# Fitting a nanobody to an XRE family regulator

The surface this nanobody covers is a largely acidic patch of helices and loops on an XRE family transcriptional regulator from Bacteroides heparinolyticus.

Target: MTHLKARKASNHEAFGTFLMRELSRLHIRRNDFRDVCHMSRTYLEEIKQGKGNYEVDYYEHILRAFEEFTDEEDAHRIYVEGVRLLFPGLTKKDGGQEEV

Starting nanobody: EVQLVESGGGVVQPGGSLRLSCAASGFTLRKYKMYWYRQAAGIERELIASITINGKTDYVDSVKGRFTISRDNSENTMYLQMNSLRAEDTGLYYCAKRRKFFFLGLGAPESDIDVWGQGTLVTVSS

Numbering runs sequentially along each chain and follows no antibody scheme. All structures and outcomes here are computed, and none has been confirmed by experiment.

At the start, the binder's CDR2 loop lies against target residues E68 to D71, CDR1 reaches target D32, E67 and E68, and CDR3 meets target D35, R64, E67 and E68. Each variant is compared with the baseline, the best design so far.

## CDR2 and its flanking loops

How does T52->E rate as a change to the binder?

Result: Very harmful to predicted binding. In CDR2, T52 rests against target E68, F69 and T70 and hydrogen bonds to the F69 backbone. The variant cannot be placed reliably, perhaps because nearby target acids repel glutamate.

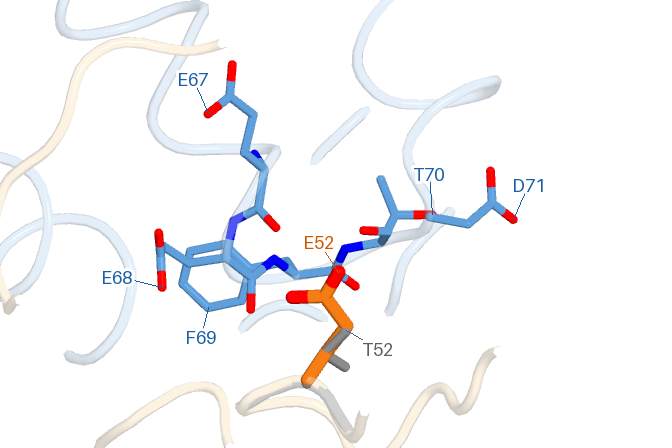
T52->E overlaid on the baseline pose, with the old side chain gray, the new one orange and target E67 to D71 blue. The close-ups each come from a single predicted structure, whose polar contacts are dashed; a bond that most other predictions lack is treated as absent in the text.

Does I53->W favour or disfavour binding?

Result: It is predicted to disfavour binding strongly. Binder I53 sits against target D32 and F69 and shares a backbone hydrogen bond with target E68. Tryptophan yields no trustworthy complex and may be too bulky here.

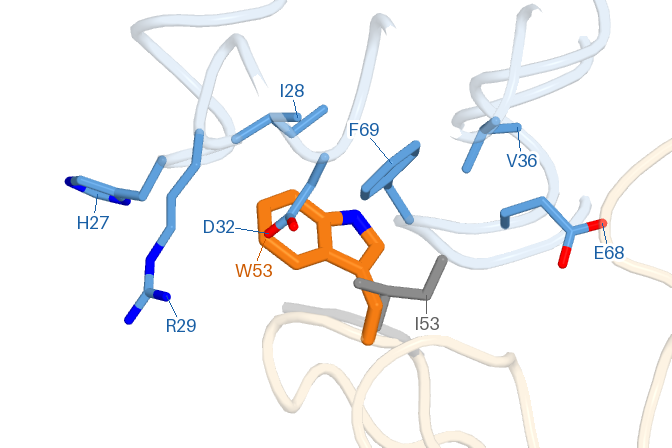
I53->W overlaid on the baseline pose, near target D32, E68 and F69.

What do R30->L, I53->M and D58->E together mean for binding?

Result: Greatly reduced binding is expected. In CDR1, R30 forms a salt bridge with target D32, despite lying near target R29. Binder I53 contacts target F69, and binder D58 grazes target D71. The variant has no dependable pose, and the blame cannot be divided among the edits.

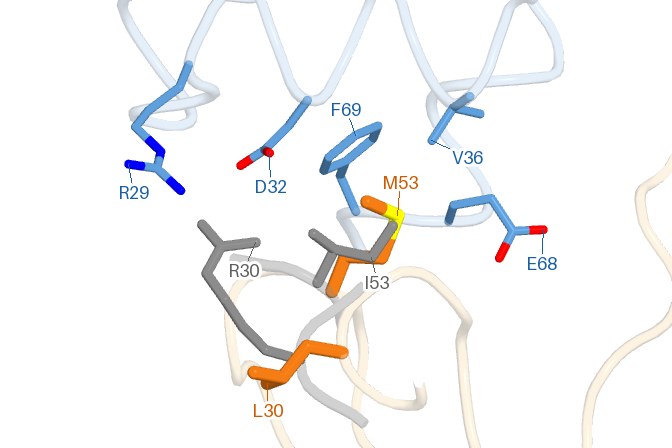
I53->M and R30->L near target R29, D32 and F69.

Are N54->P, F101->Y and F102->H a gain, a loss or a wash?

Result: A predicted wash, so the baseline stays. Proline keeps binder N54's packing against target F69 but loses its hydrogen bonds to the target L26 and F69 backbones. In CDR3, Y101 still lies against target R64 and adds a backbone hydrogen bond to target E68, while H102 loses a faint touch on target H38 and H61.

Elsewhere, binder K56 trades packing for a hydrogen bond at target T70, and binder T52 stops packing against target E68. Gains and losses may cancel.

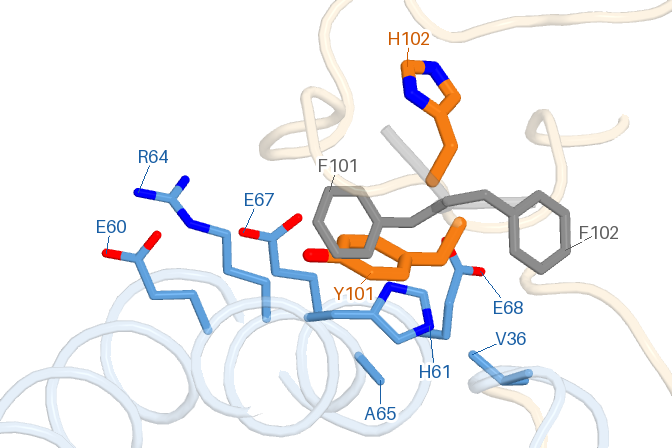
F101->Y and F102->H near target H61, R64 and E68.

How should K33->V be rated?

Result: Harmful to modelled binding. In CDR1, K33 hydrogen bonds to the target E67 backbone and leans on target E68. Valine leaves the pose uncertain, plausibly because it lacks lysine's reach and charge.

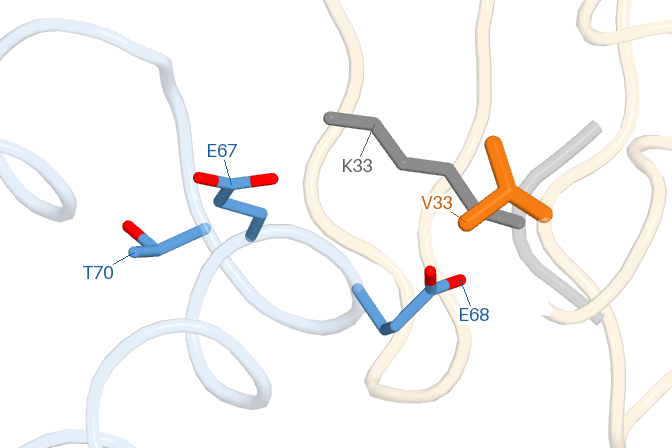
K33->V beside target E67, E68 and T70.

Does I53->Y work for or against binding?

Result: Against it, the prediction says. Isoleucine's fit against target D32 and F69 gives way to an unreliable placement. The penalty is milder than with tryptophan, but again suggests that a large ring fits poorly.

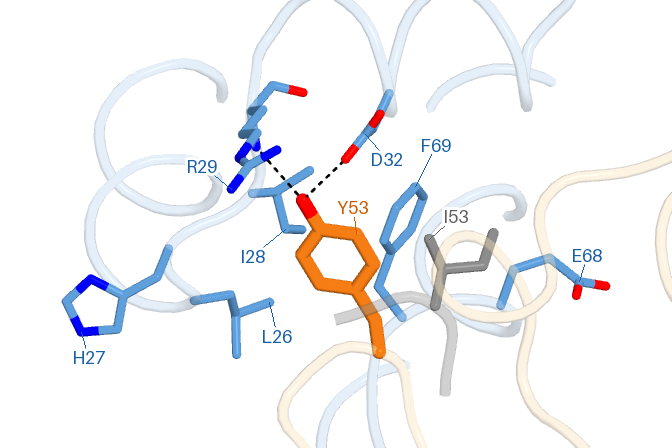
I53->Y near target D32, E68 and F69.

What is the binding consequence of F102->I?

Result: Predicted binding is about unaltered, and the edit is dropped. This CDR3 residue goes from brushing target H38 and H61 to brushing target R64 and E67, so it probably contributes little either way.

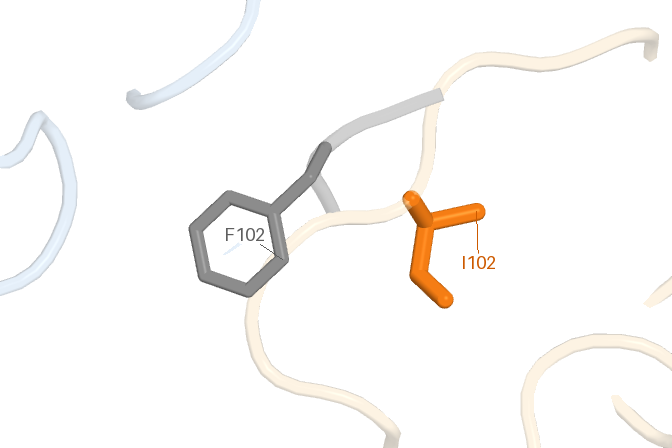
F102->I, with the old binder overlaid on the new pose and no target residue near enough to draw.

A quick check on N54->V: gain, loss or wash?

Result: A large predicted loss, with no convincing pose. Valine's side chain cannot replace binder N54's hydrogen bonds to target L26 and F69. Yet the proline variant loses them without harm, so loop shape or its accompanying edits may also matter.

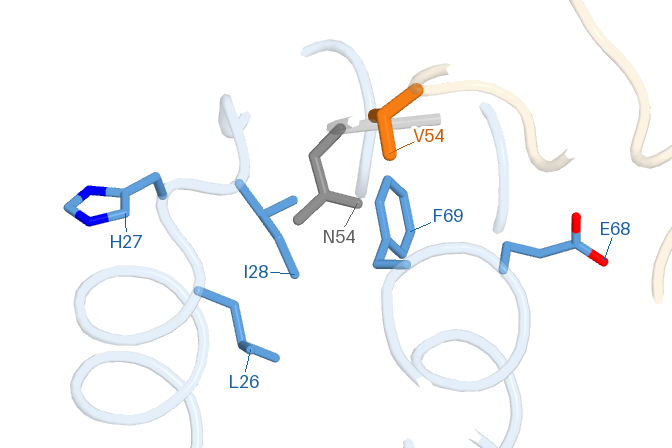
N54->V beside target L26, H27 and F69.

How do T52->Y, F101->G and A108->S rate together?

Result: Most likely beneficial, as computed, and all three enter the baseline. Binder Y52 keeps threonine's packing against target E68, F69 and T70 and extends to target D71, whose backbone replaces that of F69 as its hydrogen bond partner.

In CDR3, G101 gives up target R64, and position 108 makes no lasting contact before or after. Binder K33 also loses its hold on target E67 and E68. Tyrosine's wider coverage is a plausible cause, but no variant isolates it.

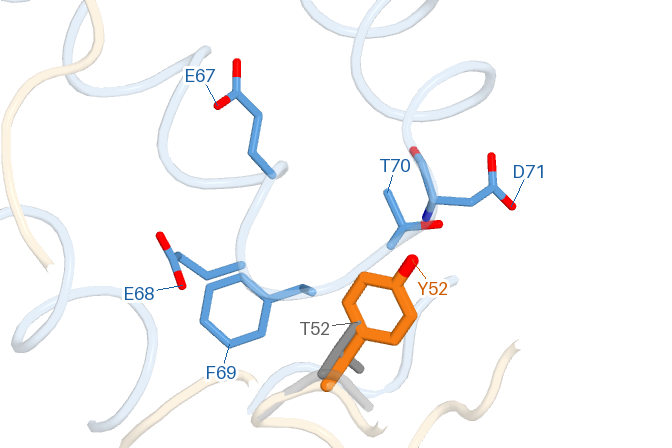
T52->Y along target E67 to D71.

## CDR2 along target E68 to D71

Is binding favoured or disfavoured by Y52->D?

Result: Strongly disfavoured in the prediction. The ring spanning target E68 to D71 is gone, and no reliable pose remains. As with glutamate, negative charge probably suits this acidic stretch badly.

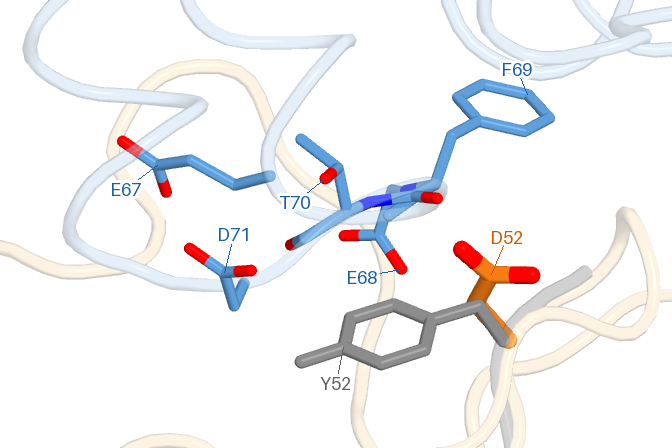
Y52->D overlaid on the baseline pose, along target E67 to D71.

What follows for binding from I53->H, K56->M and F103->E?

Result: Sharply reduced predicted binding. The edits replace the isoleucine against target F69, remove the lysine that pairs with target D71, and put an acid where CDR3 skims target R64. The complex becomes uncertain, and any of them could contribute.

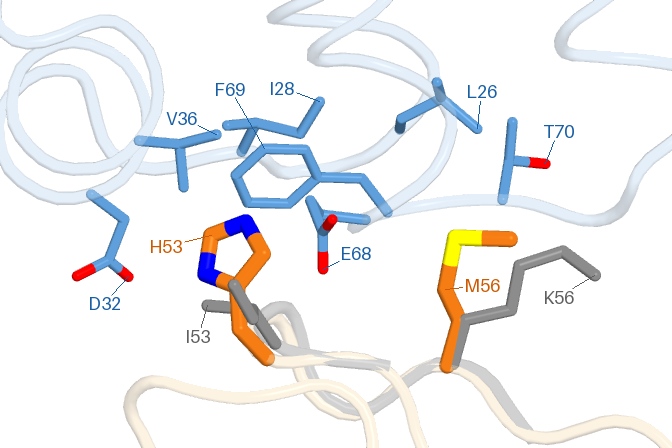
I53->H and K56->M overlaid on the baseline pose, near target D32, F69 and T70.

Gain, loss or wash for I53->N, N54->F and R99->Y?

Result: A heavy computed loss. Binder I53 and N54 both contact target F69, whereas R99 in CDR3 only grazes target E68. Disturbing the CDR2 pair is a likely cause, though there is no secure pose to check.

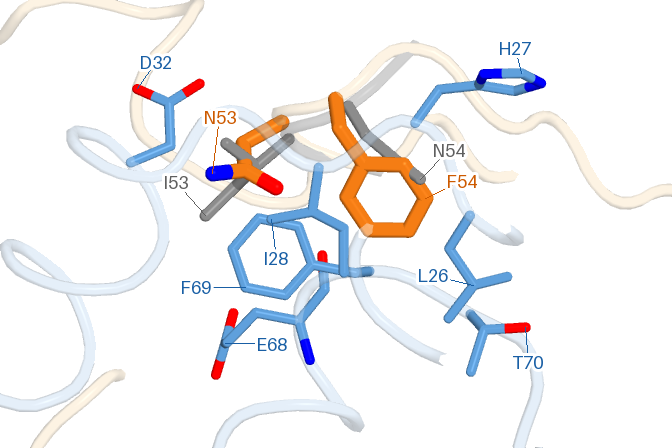
N54->F and I53->N overlaid on the baseline pose, near target L26, D32 and F69.

How would you rate I53->Y, N54->W and F102->Y?

Result: Very harmful to expected binding, with the placement unresolved. Two large rings may crowd target F69, while binder F102, which now rests on target H61, gains a hydroxyl. I53->Y alone hurts the starting design, but the shares here are unknown.

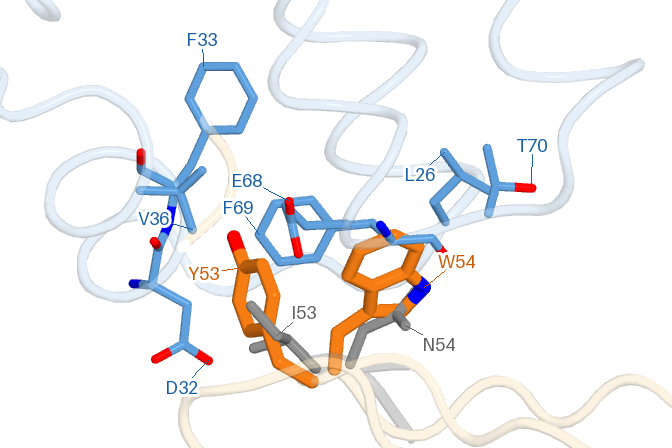
I53->Y and N54->W overlaid on the baseline pose, near target L26, D32 and F69.

Does K56->E help or hinder binding?

Result: It greatly hinders modelled binding. Binder K56 lies against target T70 and forms a salt bridge with target D71. Glutamate loses both and merely brushes target H27 and F69, consistent with attraction turning into repulsion.

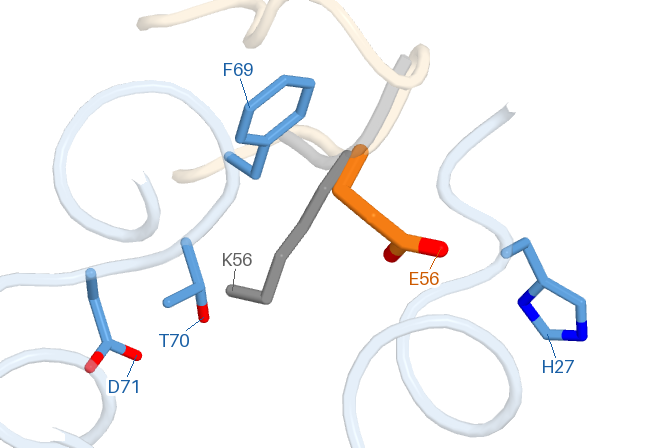
K56->E near target H27, F69, T70 and D71.

## Side chains around target E68 and D71

What does K100->R do to binding?

Result: Enhanced binding is predicted, and the edit joins the baseline. K100 in CDR3 pairs with target D35 in the starting design but has no stable contact by now. Arginine packs against target V36 and E68 and forms a salt bridge with E68, probably helped by its longer reach and broad charged tip.

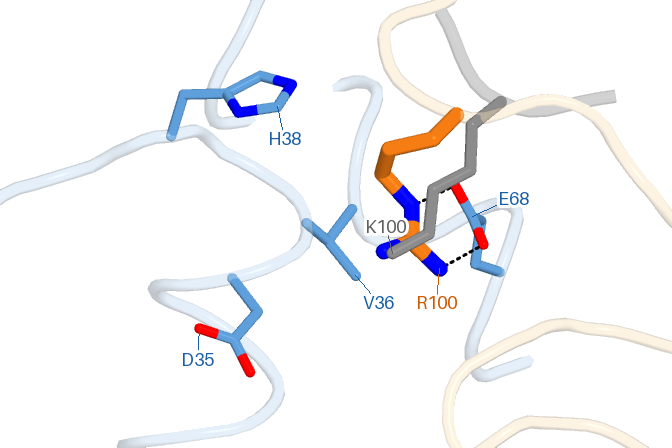
K100->R near target D35, V36, H38 and E68.

Is D58->T a gain, a loss or a wash?

Result: A predicted gain, carried into the baseline. In CDR2, D58 places a negative charge near target D71. Neutral threonine makes only slight contact there, so the benefit likely comes from relieving repulsion.

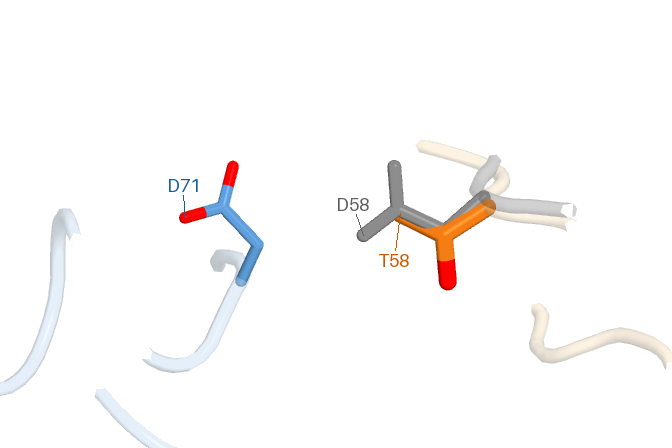
D58->T beside target D71.

How does K33->Y rate as an edit?

Result: Very harmful to computed binding, leaving no credible pose. Binder K33 now only grazes target E67 and E68, so its contacts do not explain the drop. Its charge may still matter near these acids.

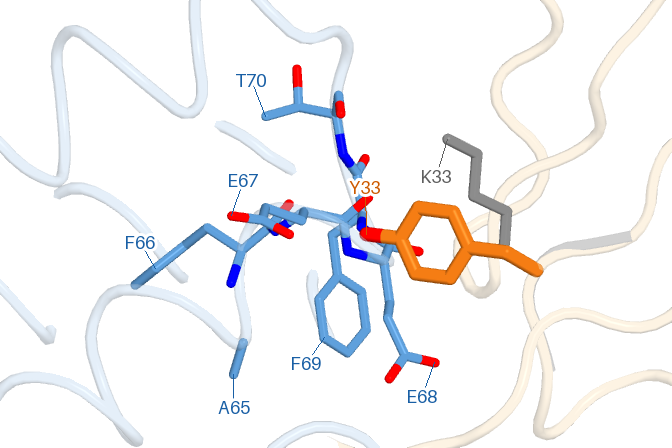
K33->Y overlaid on the baseline pose, near target E67, E68 and F69.

Does I53->E favour or disfavour binding?

Result: It strongly disfavours predicted binding. Binder I53 nestles against target D32, E68 and F69. Glutamate gives no reliable complex, presumably because it brings negative charge into a packed spot beside two acids.

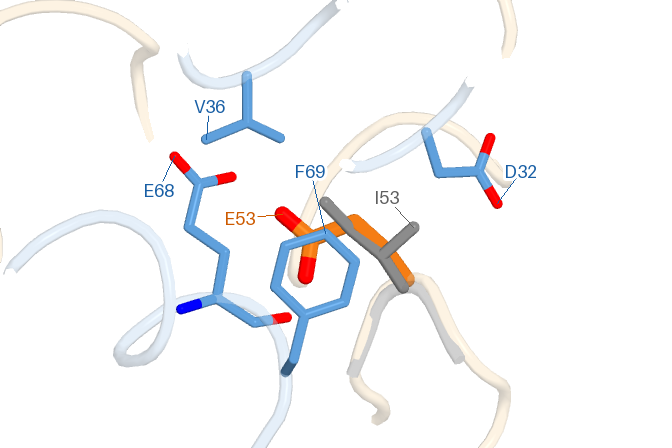
I53->E overlaid on the baseline pose, near target D32, V36, E68 and F69.

## The whole interface

The best design carries T52->Y, D58->T, K100->R, F101->G and A108->S. It is predicted to bind far better than the start, with a confidently modelled interface.

Final nanobody: EVQLVESGGGVVQPGGSLRLSCAASGFTLRKYKMYWYRQAAGIERELIASIYINGKTTYVDSVKGRFTISRDNSENTMYLQMNSLRAEDTGLYYCAKRRRGFFLGLGSPESDIDVWGQGTLVTVSS

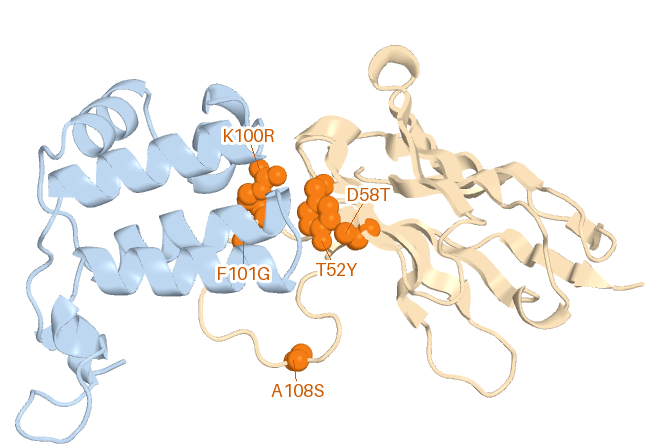
The final complex, with the target pale blue, the binder pale orange and the changed side chains as orange spheres.

The predictions favour a CDR2 fitted closely to target E68 through D71. That means an uncharged residue at binder position 52, tyrosine in the best design, and a compact, hydrophobic isoleucine at 53. Asparagine at 54 supplies hydrogen bonds to the target L26 and F69 backbones, although proline is tolerated in one combination.

Around this core, they favour positive side chains facing the target's acids. Binder R30 pairs with target D32, binder K31 with target D35, binder K56 with target D71, binder R98 with target E67 and E68, and binder R100 with target E68. Lysine is worth keeping at binder position 33, and neutral threonine is preferred to aspartate at 58, while 101 and 102 appear more forgiving.

The predictions argue against acids at binder positions 52, 53 and 56, large rings at 53, and valine at 54.